Designing a nanobody against the UPF0235 protein E7047_05425

Our target is the UPF0235 protein E7047_05425 from a Lentisphaerota bacterium: MEPVPDGAVTSQGNDTCLISCLATPRASRNALCNWHDGRLKVALAAPPVDGEANKVLVKFMAGVLNVNKSSVEVVNGLTGRRKVVAVKGLSVQEVKDMLTGALQKS

Our starting binder is a nanobody of 121 residues: DVQLQESGGGSVQAGGSLTLSCTASGLVSNIYLAGWYRQAPGKERELIATIDDDGWTDYKDSVQGRFIITRDNTGDNTKSTVTLQMNRLKPEDTAVYYCNTLDEDTEKDTWGQGTRVTVSS

Folding the sequences together gives this model.
């Protein structure tokens, strides 16, 4: 089992966690893959076109973390594969535990 | 800029194998996704295999287990070769196959010229 890398999940304050992600578009299905270079690699069934990948990422991550889609937002990396996702309503440890559990099921 | 040179297409009997090769040259260090698409007569171009810059792969269900995409990791920043090994070929695999690369910084697609594969029953 791979531990969550240092700095991959951090607190922004205001009940918000930041998750460092590495998005990989053009996948056959959405999936958590692994940790790579301190980032959560996420395969997305989406083209790499303006905002479409971000919409799919937000929806997928909300499902993985069992929160409303409105609690999830891409706050950095709106273009490009290195993205930061903000999640409201979970502690850093809750996010880490849920991501670890989801990676074990894949 | 990146330039793509494809090779390996041709005619083969059903059950046979072919290997397609795509050599990317130029600024290849920015290529984070490479892939193979195909377009059969009268159909839309479809993505069939993808590989990223650290070896993660994904396949369309119709080719899973029969096709293998690989990427040469020689450490040379001026060339990269992407290979599609096609095994147990079927007549429905008949198509023009295109290599594609995606640049990390610009998100620009580069396409090869296409190489024709014909599988006879």
């Amino acid at each position: 089992m791979e531990p969550v890398p240092d700095g991959a999940v951090t607190s922004q304050g205001n009940d918000t966690c930041l998750i460092s992600c590495l998005a990989t578009p053009r996948a056959s299905r959405n999936a958590l893959c692994n940790w790579h270079d301190g980032r959560l690699k996420v395969a997305l069934a989406a083209p790499p076109v303006d905002g479409e990948a971000n919409k799919v990422l937000v929806k997928f991550m909300a499902g993985v973390l069992n929160v409303n889609k409105s609690s999830v937002e891409v706050v950095n990396g709106l273009t490009g594969r290195r993205k930061v996702v903000a999640v409201k309503g979970l502690s850093v440890q809750e996010v880490k535990d849920m991501l670890t559990g989801a990676l074990q099921k894949s | 800029d990146v330039q793509l040179q494809e090779s390996g297409g041709g005619s083969v009997q059903a059950g046979g194998s072919l290997t397609l090769s795509c050599t990317a040259s130029g600024l290849v260090s920015n290529i984070y996704l490479a892939g193979w698409y195909r377009q059969a007569p009268g159909k839309e171009r479809e993505l069939i295999a993808t590989i990223d810059d650290d070896g993660w792969t994904d396949y369309k269900d119709s080719v899973q287990g029969r096709f293998i995409i690989t990427r040469d990791n020689t450490g040379d920043n001026t060339k990269s070769t992407v290979t599609l090994q096609m095994n147990r070929l079927k007549p429905e695999d008949t198509a023009v196959y295109y290599c594609n690369t995606l640049d990390e910084d610009t998100e620009k697609d580069t396409w090869g010229q296409g190489t024709r594969v014909t599988v006879s029953s």

The site combines strands and loops, and it is rich in positive charge from the target's Arg26, Lys41, Arg81 and Arg82. Residues are numbered sequentially along each chain, not by an antibody scheme. Every structure and binding outcome here is computed rather than measured. Each step mutates the best binder so far, which we call the parent.

We begin with p.Asn100Gln + p.Glu107Leu + p.Asp109Gly in CDR3. Asn100 hydrogen-bonds to target Arg26, Asp109 forms a salt bridge with it, and Glu107 bonds to the backbone of target Gly80. In this binder, the trio sharply reduces predicted binding. No reliable pose emerges, perhaps because both of those arginine contacts are disturbed.

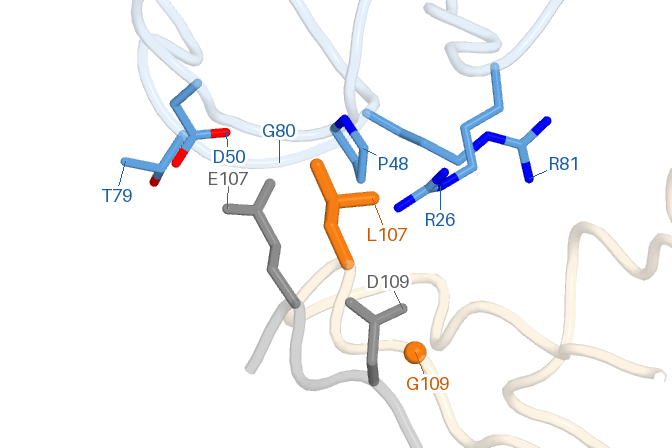
Here are p.Glu107Leu + p.Asp109Gly near target Arg26 and Gly80, with old side chains gray, new ones orange and target residues blue. Dashes in these pictures mark polar contacts in a single prediction; the description keeps to bonds found in a majority of the models.

Next is p.Asp53Pro in CDR2, where the aspartate pairs with target Arg81. When it is introduced into the parent, predicted binding improves, and we carry it forward. The proline rests against that arginine, while binder Tyr32 and Asp52 gain hydrogen bonds to the target's Ala23 backbone and Thr24, respectively. A stiffer loop may repay the lost salt bridge.

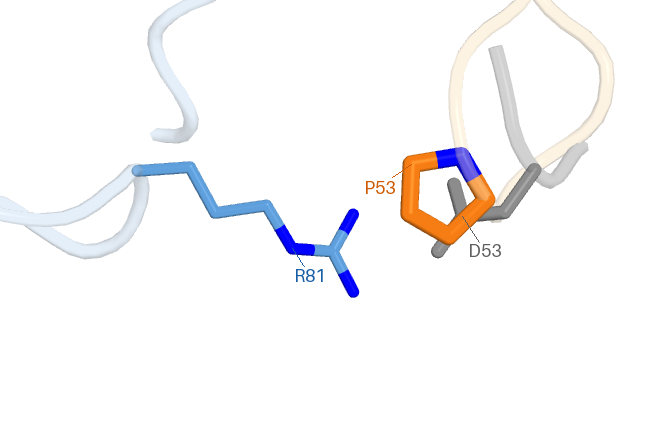
This is p.Asp53Pro beside target Arg81.

Now take p.Trp56Arg + p.Glu104Asp + p.Asp109Glu. Trp56 lies against target Thr24, Cys33, Lys41 and Ala43, Glu104 contacts target Gly80 and Arg81, and Asp109 pairs with target Arg26. The variant is predicted to bind far less strongly. Without a dependable pose, we cannot single out a cause.

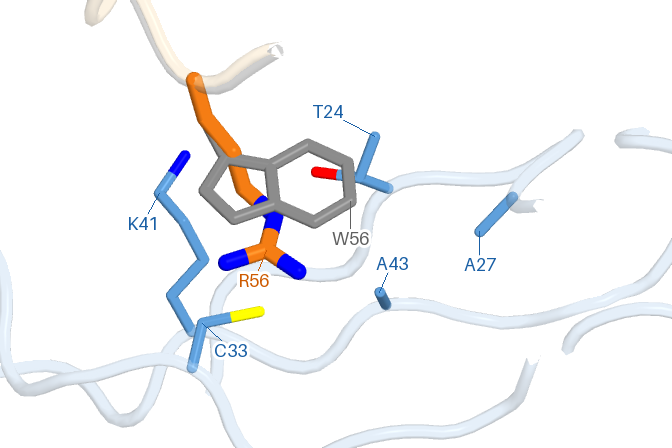
An overlay shows p.Trp56Arg near target Thr24, Cys33 and Lys41.

The next step is p.Pro53Asp + p.Trp56Arg + p.Glu104Asp. It replaces the proline resting on target Arg81, along with the same tryptophan and glutamate. In the prediction, this binder far outperforms the parent and takes its place. Asp53 now pairs with target Lys41, Arg56 hydrogen-bonds to target Asn34 and the Cys33 backbone, and Asp104 forms salt bridges with target Arg81 and Arg82. These polar matches plausibly share the credit. The previous variant differs only in having Pro53 and Glu109, so one or both apparently spoil this arrangement.

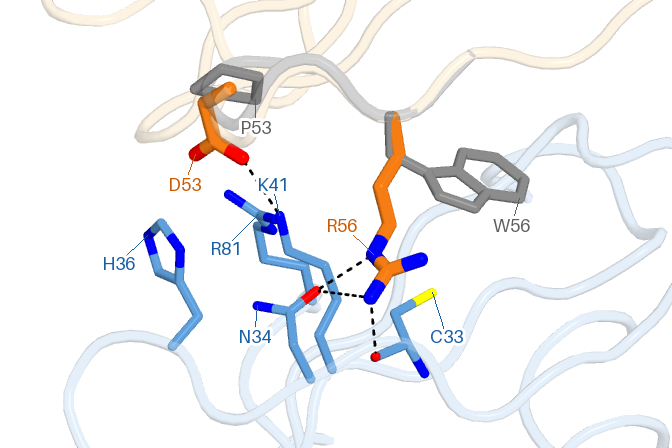
An overlay shows p.Pro53Asp + p.Trp56Arg with target Cys33, Asn34, Lys41 and Arg81.

In CDR1, p.Leu33Tyr changes a leucine that leans on target Arg26. After this mutation, the binder is expected to bind much more loosely. The tyrosine keeps that contact, but binder Asp58 no longer touches target Ala27, so the larger ring may nudge the interface apart.

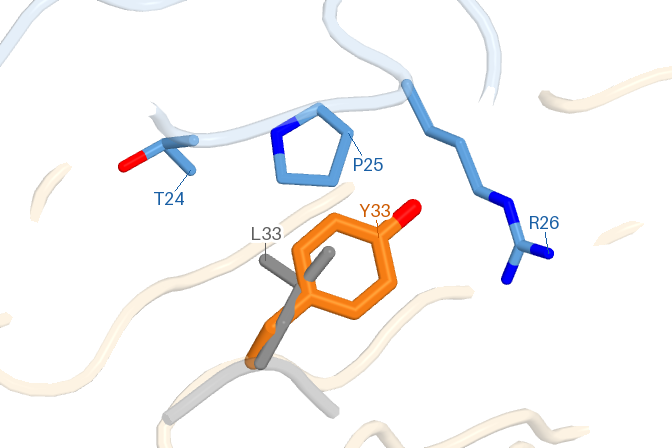
Here is p.Leu33Tyr beside target Pro25 and Arg26.

Consider p.Tyr32Lys + p.Arg56Asn + p.Asp58Glu. Tyr32 sits against target Pro25 and Arg81, Arg56 holds target Cys33 and Asn34, and Asp58 hydrogen-bonds to target Ser28. As modelled, the variant binds far less strongly than the parent. Its placement is uncertain, though a lysine near target Arg81 could be repelled.

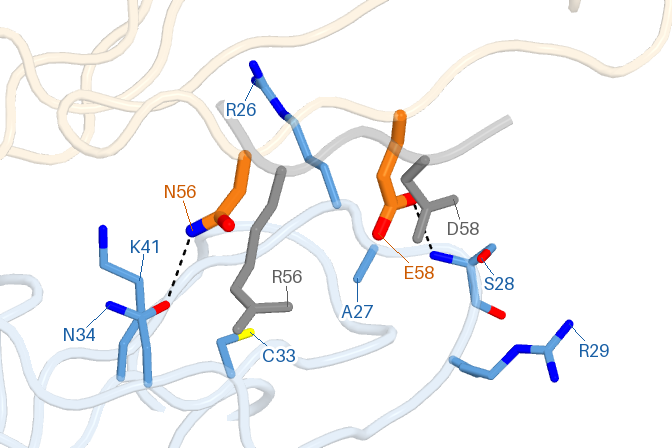
We see p.Arg56Asn + p.Asp58Glu near target Ser28, Cys33 and Asn34.

With p.Leu33Glu, we return to the leucine against target Arg26. In this binder, glutamate greatly reduces predicted binding and leaves no clear pose. An opposite charge seems insufficient here: taken with the tyrosine result, this suggests a need for a modest hydrophobic side chain.

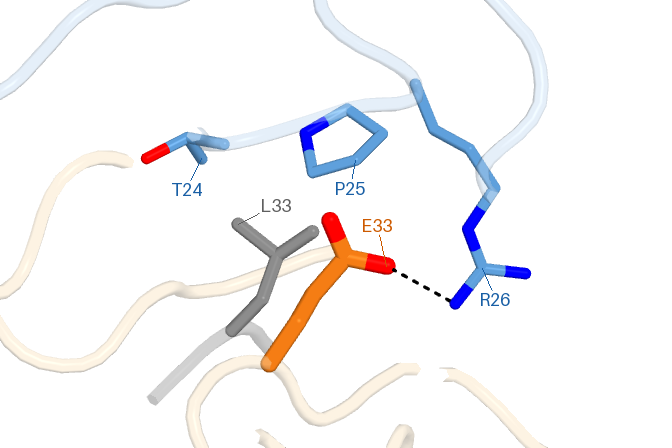
This is p.Leu33Glu beside target Pro25 and Arg26.

Then comes p.Arg56Ser, at the arginine reaching target Cys33 and Asn34. When serine enters the parent, computed binding is greatly weakened. It hydrogen-bonds to target Lys41, but binder Asp53 loses that lysine and binder Asp54 loses target Asn34. The long arginine probably supports the surrounding network.

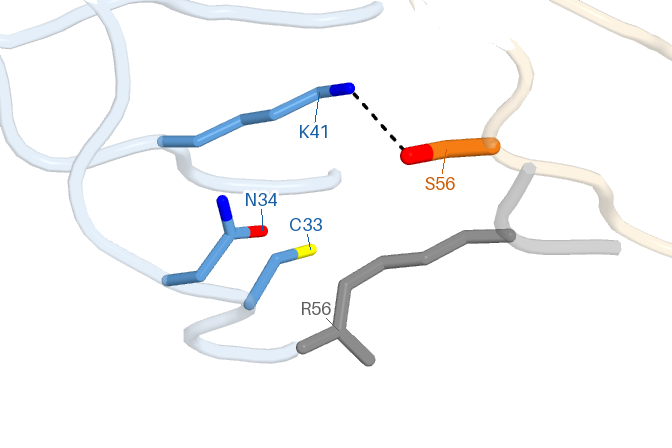
Here is p.Arg56Ser with target Cys33, Asn34 and Lys41.

We move to p.Tyr32Asn + p.Asn100Tyr + p.Asp104Trp. Tyr32 touches target Pro25 and Arg81, Asn100 bonds to target Arg26, and Asp104 pairs with target Arg81 and Arg82. This variant is predicted to bind much less strongly. No trustworthy pose results; added bulk and lost charge are both plausible causes.

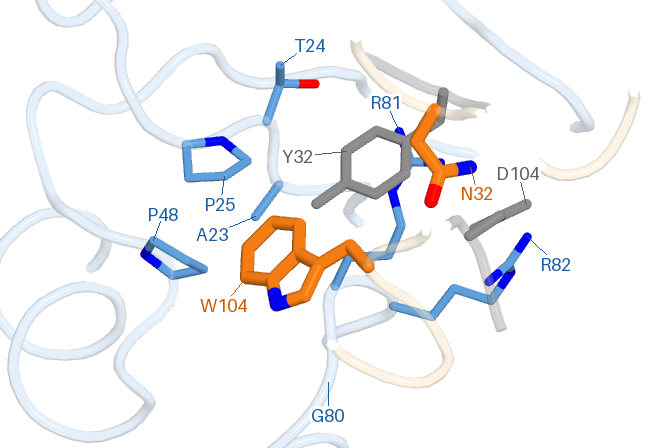
An overlay shows p.Tyr32Asn + p.Asp104Trp near target Pro25, Arg81 and Arg82.

In CDR2, p.Asp52Leu replaces an aspartate paired with target Lys41. Assessed computationally, the binder falls far short of the parent. Its pose is unresolved, but leucine cannot balance the lysine's charge, which likely matters.

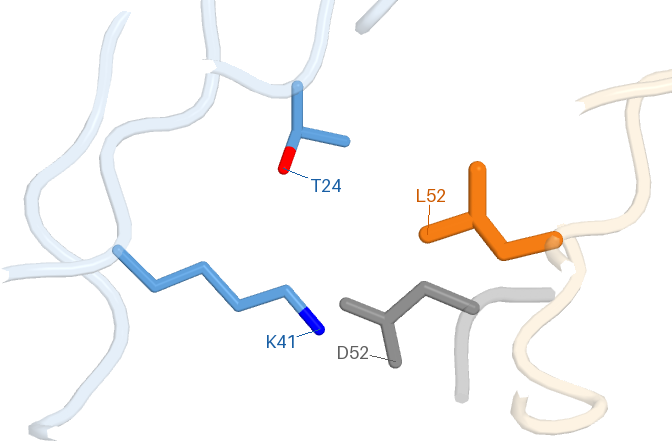
This is p.Asp52Leu near target Thr24 and Lys41.

Nearby, p.Asp54Val changes another partner of target Lys41, one that also hydrogen-bonds to target Asn34 and His36. After this mutation, the binder is expected to hold far more loosely. It finds no convincing placement, presumably because valine supplies none of those polar interactions.

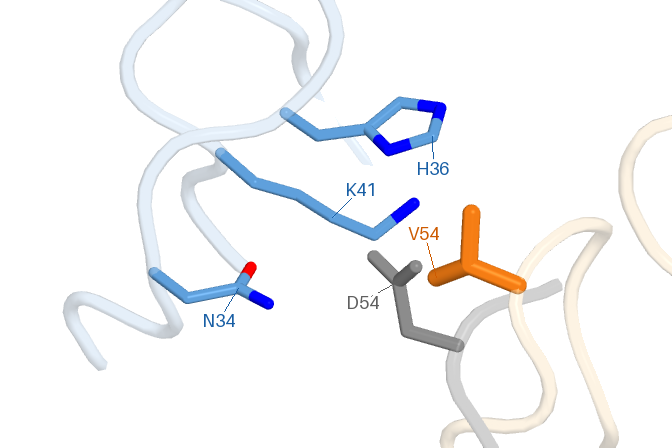
Here is p.Asp54Val with target Asn34, His36 and Lys41.

Now consider p.Tyr32Met + p.Asp54Glu + p.Asp58Ser, at residues whose target partners include Pro25, Lys41 and Ser28, respectively. The modelled variant binds much less strongly than the parent. Position 54 stays acidic, but with no reliable structure we cannot divide the blame.

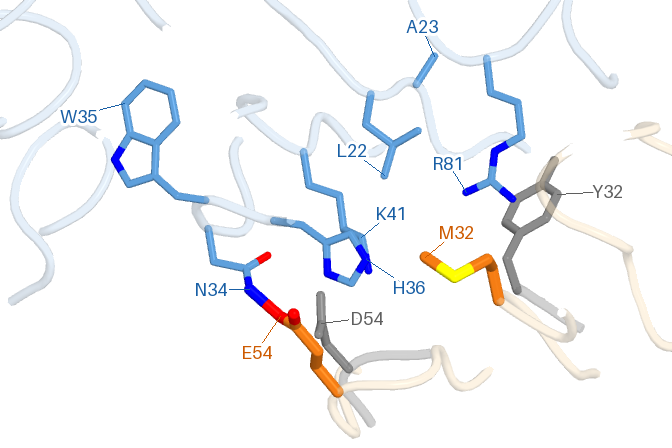
We see p.Tyr32Met + p.Asp54Glu near target His36, Lys41 and Arg81.

In CDR3, p.Glu107Asp shortens a side chain bonded to the backbone of target Arg81. In this binder, it leaves predicted binding about the same, and the parent stays. The aspartate gives up that bond and sits near the like-charged target Asp50, so this position probably contributes little.

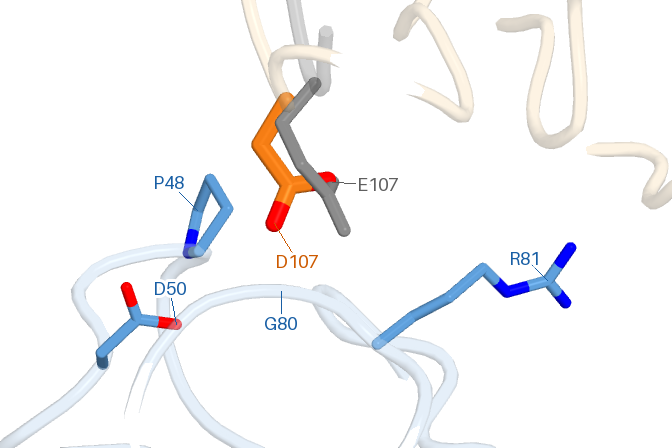
This is p.Glu107Asp near target Asp50 and Arg81.

Next, p.Asp104Pro replaces the acid paired with target Arg81 and Arg82. When it is introduced, predicted binding is greatly weakened. The proline touches target Arg81 and their backbones hydrogen-bond, while binder Asp105 picks up target Arg82. These contacts apparently cannot replace an acid that engages both arginines.

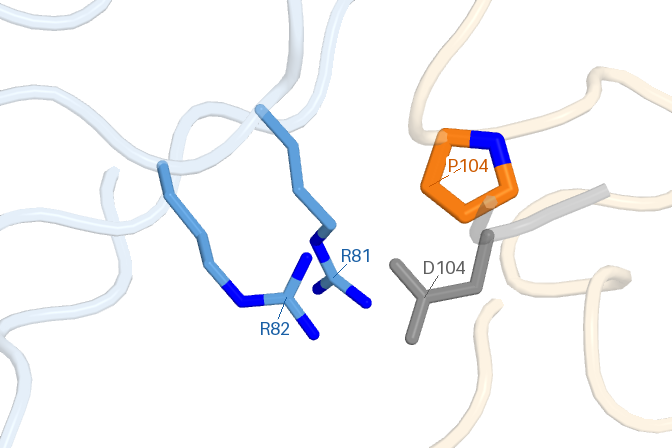
Here is p.Asp104Pro with target Arg81 and Arg82.

Take p.Asp53Glu + p.Tyr59Leu + p.Asn100Gly. Asp53 pairs with target Lys41, Tyr59 only grazes target Ser28, and Asn100 bonds to target Arg26. The variant is predicted to bind far less strongly. Glu53 reaches both target Lys41 and Arg81, but Leu59 and Gly100 make no lasting contact. The lost asparagine bond is a possible cause, though it is not isolated.

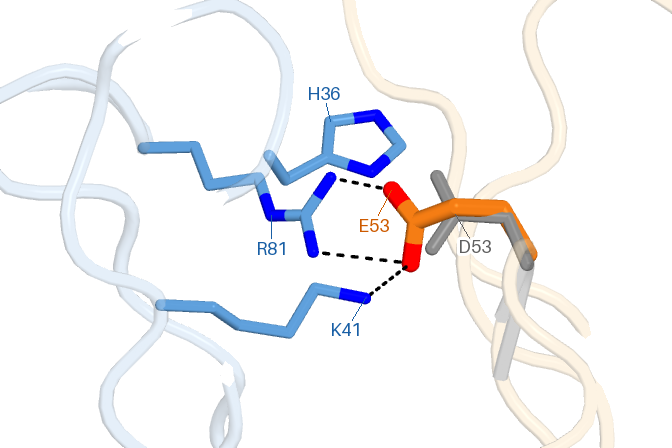
We see p.Asp53Glu with target His36, Lys41 and Arg81.

Then we have p.Val28Ile + p.Leu33Tyr + p.Leu102Glu. Val28 has no consistent target partner, Leu33 leans on target Arg26, and Leu102 brushes target Pro25 and Arg26. In the prediction, this binder greatly underperforms the parent. Its pose is unclear, but Tyr33 is unfavorable alone and probably contributes.

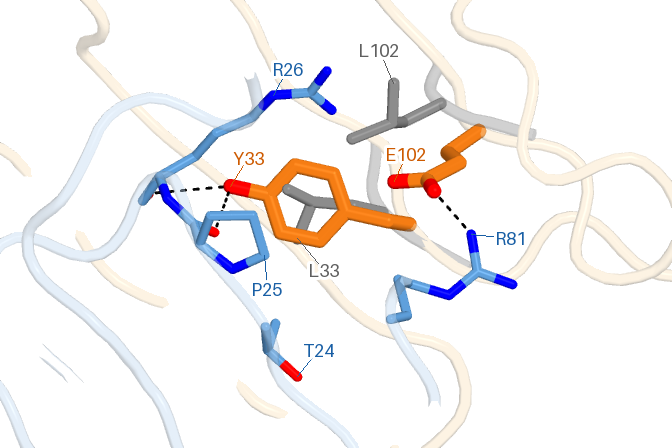
Here are p.Leu33Tyr + p.Leu102Glu near target Pro25 and Arg26.

We turn to p.Asp54Gly + p.Arg56Lys + p.Asp58Glu, at residues whose target partners include Lys41, Cys33 and Ser28, respectively. After these mutations, the binder is expected to bind much more loosely. No settled pose appears; losing the acid at position 54 may contribute, as the valine variant suggests.

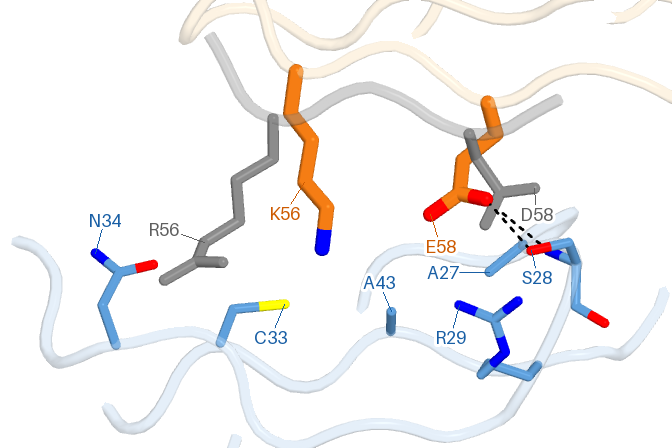
We see p.Arg56Lys + p.Asp58Glu near target Ser28, Cys33 and Asn34.

The best design overall comes from the fourth step and is predicted to bind far better than the start. Because position 53 returns to aspartate, its net change is p.Trp56Arg + p.Glu104Asp.

Its sequence is: DVQLQESGGGSVQAGGSLTLSCTASGLVSNIYLAGWYRQAPGKERELIATIDDDGRTDYKDSVQGRFIITRDNTGDNTKSTVTLQMNRLKPEDTAVYYCNTLDDDTEKDTWGQGTRVTVSS

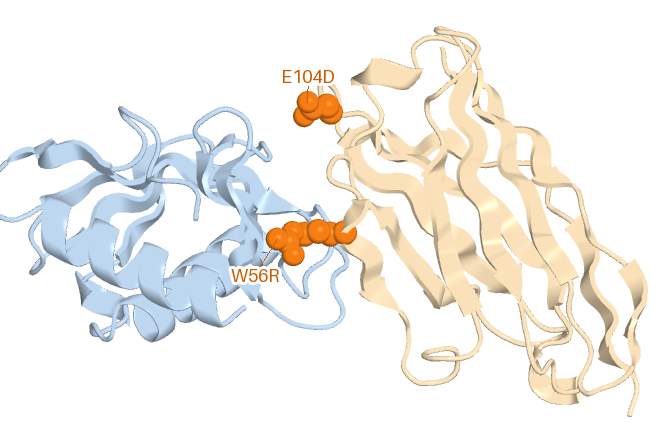
The whole complex shows the target in pale blue and the binder in pale orange, with binder Arg56 and Asp104 as orange spheres.

So what does this target want? The predictions favor acids facing its positive charges: binder Asp52, Asp53 and Asp54 around target Lys41, and binder Asp104 against target Arg81 and Arg82. They also favor a long hydrogen-bond donor, binder Arg56, reaching target Cys33 and Asn34. Around target Arg26, they favor the binder's hydrophobic Leu33 alongside polar partners at Tyr37, Asn100 and Asp109. Binder Tyr32 covers target Pro25, and binder Asp58 holds target Ser28, although none of these last five binder positions is tested alone.

Binder position 107 accepts either acid. Elsewhere on the binder, the predictions argue against removing the charge at 52, 54 or 104, shrinking Arg56 to serine, or replacing Leu33 with a bulky ring or an acid.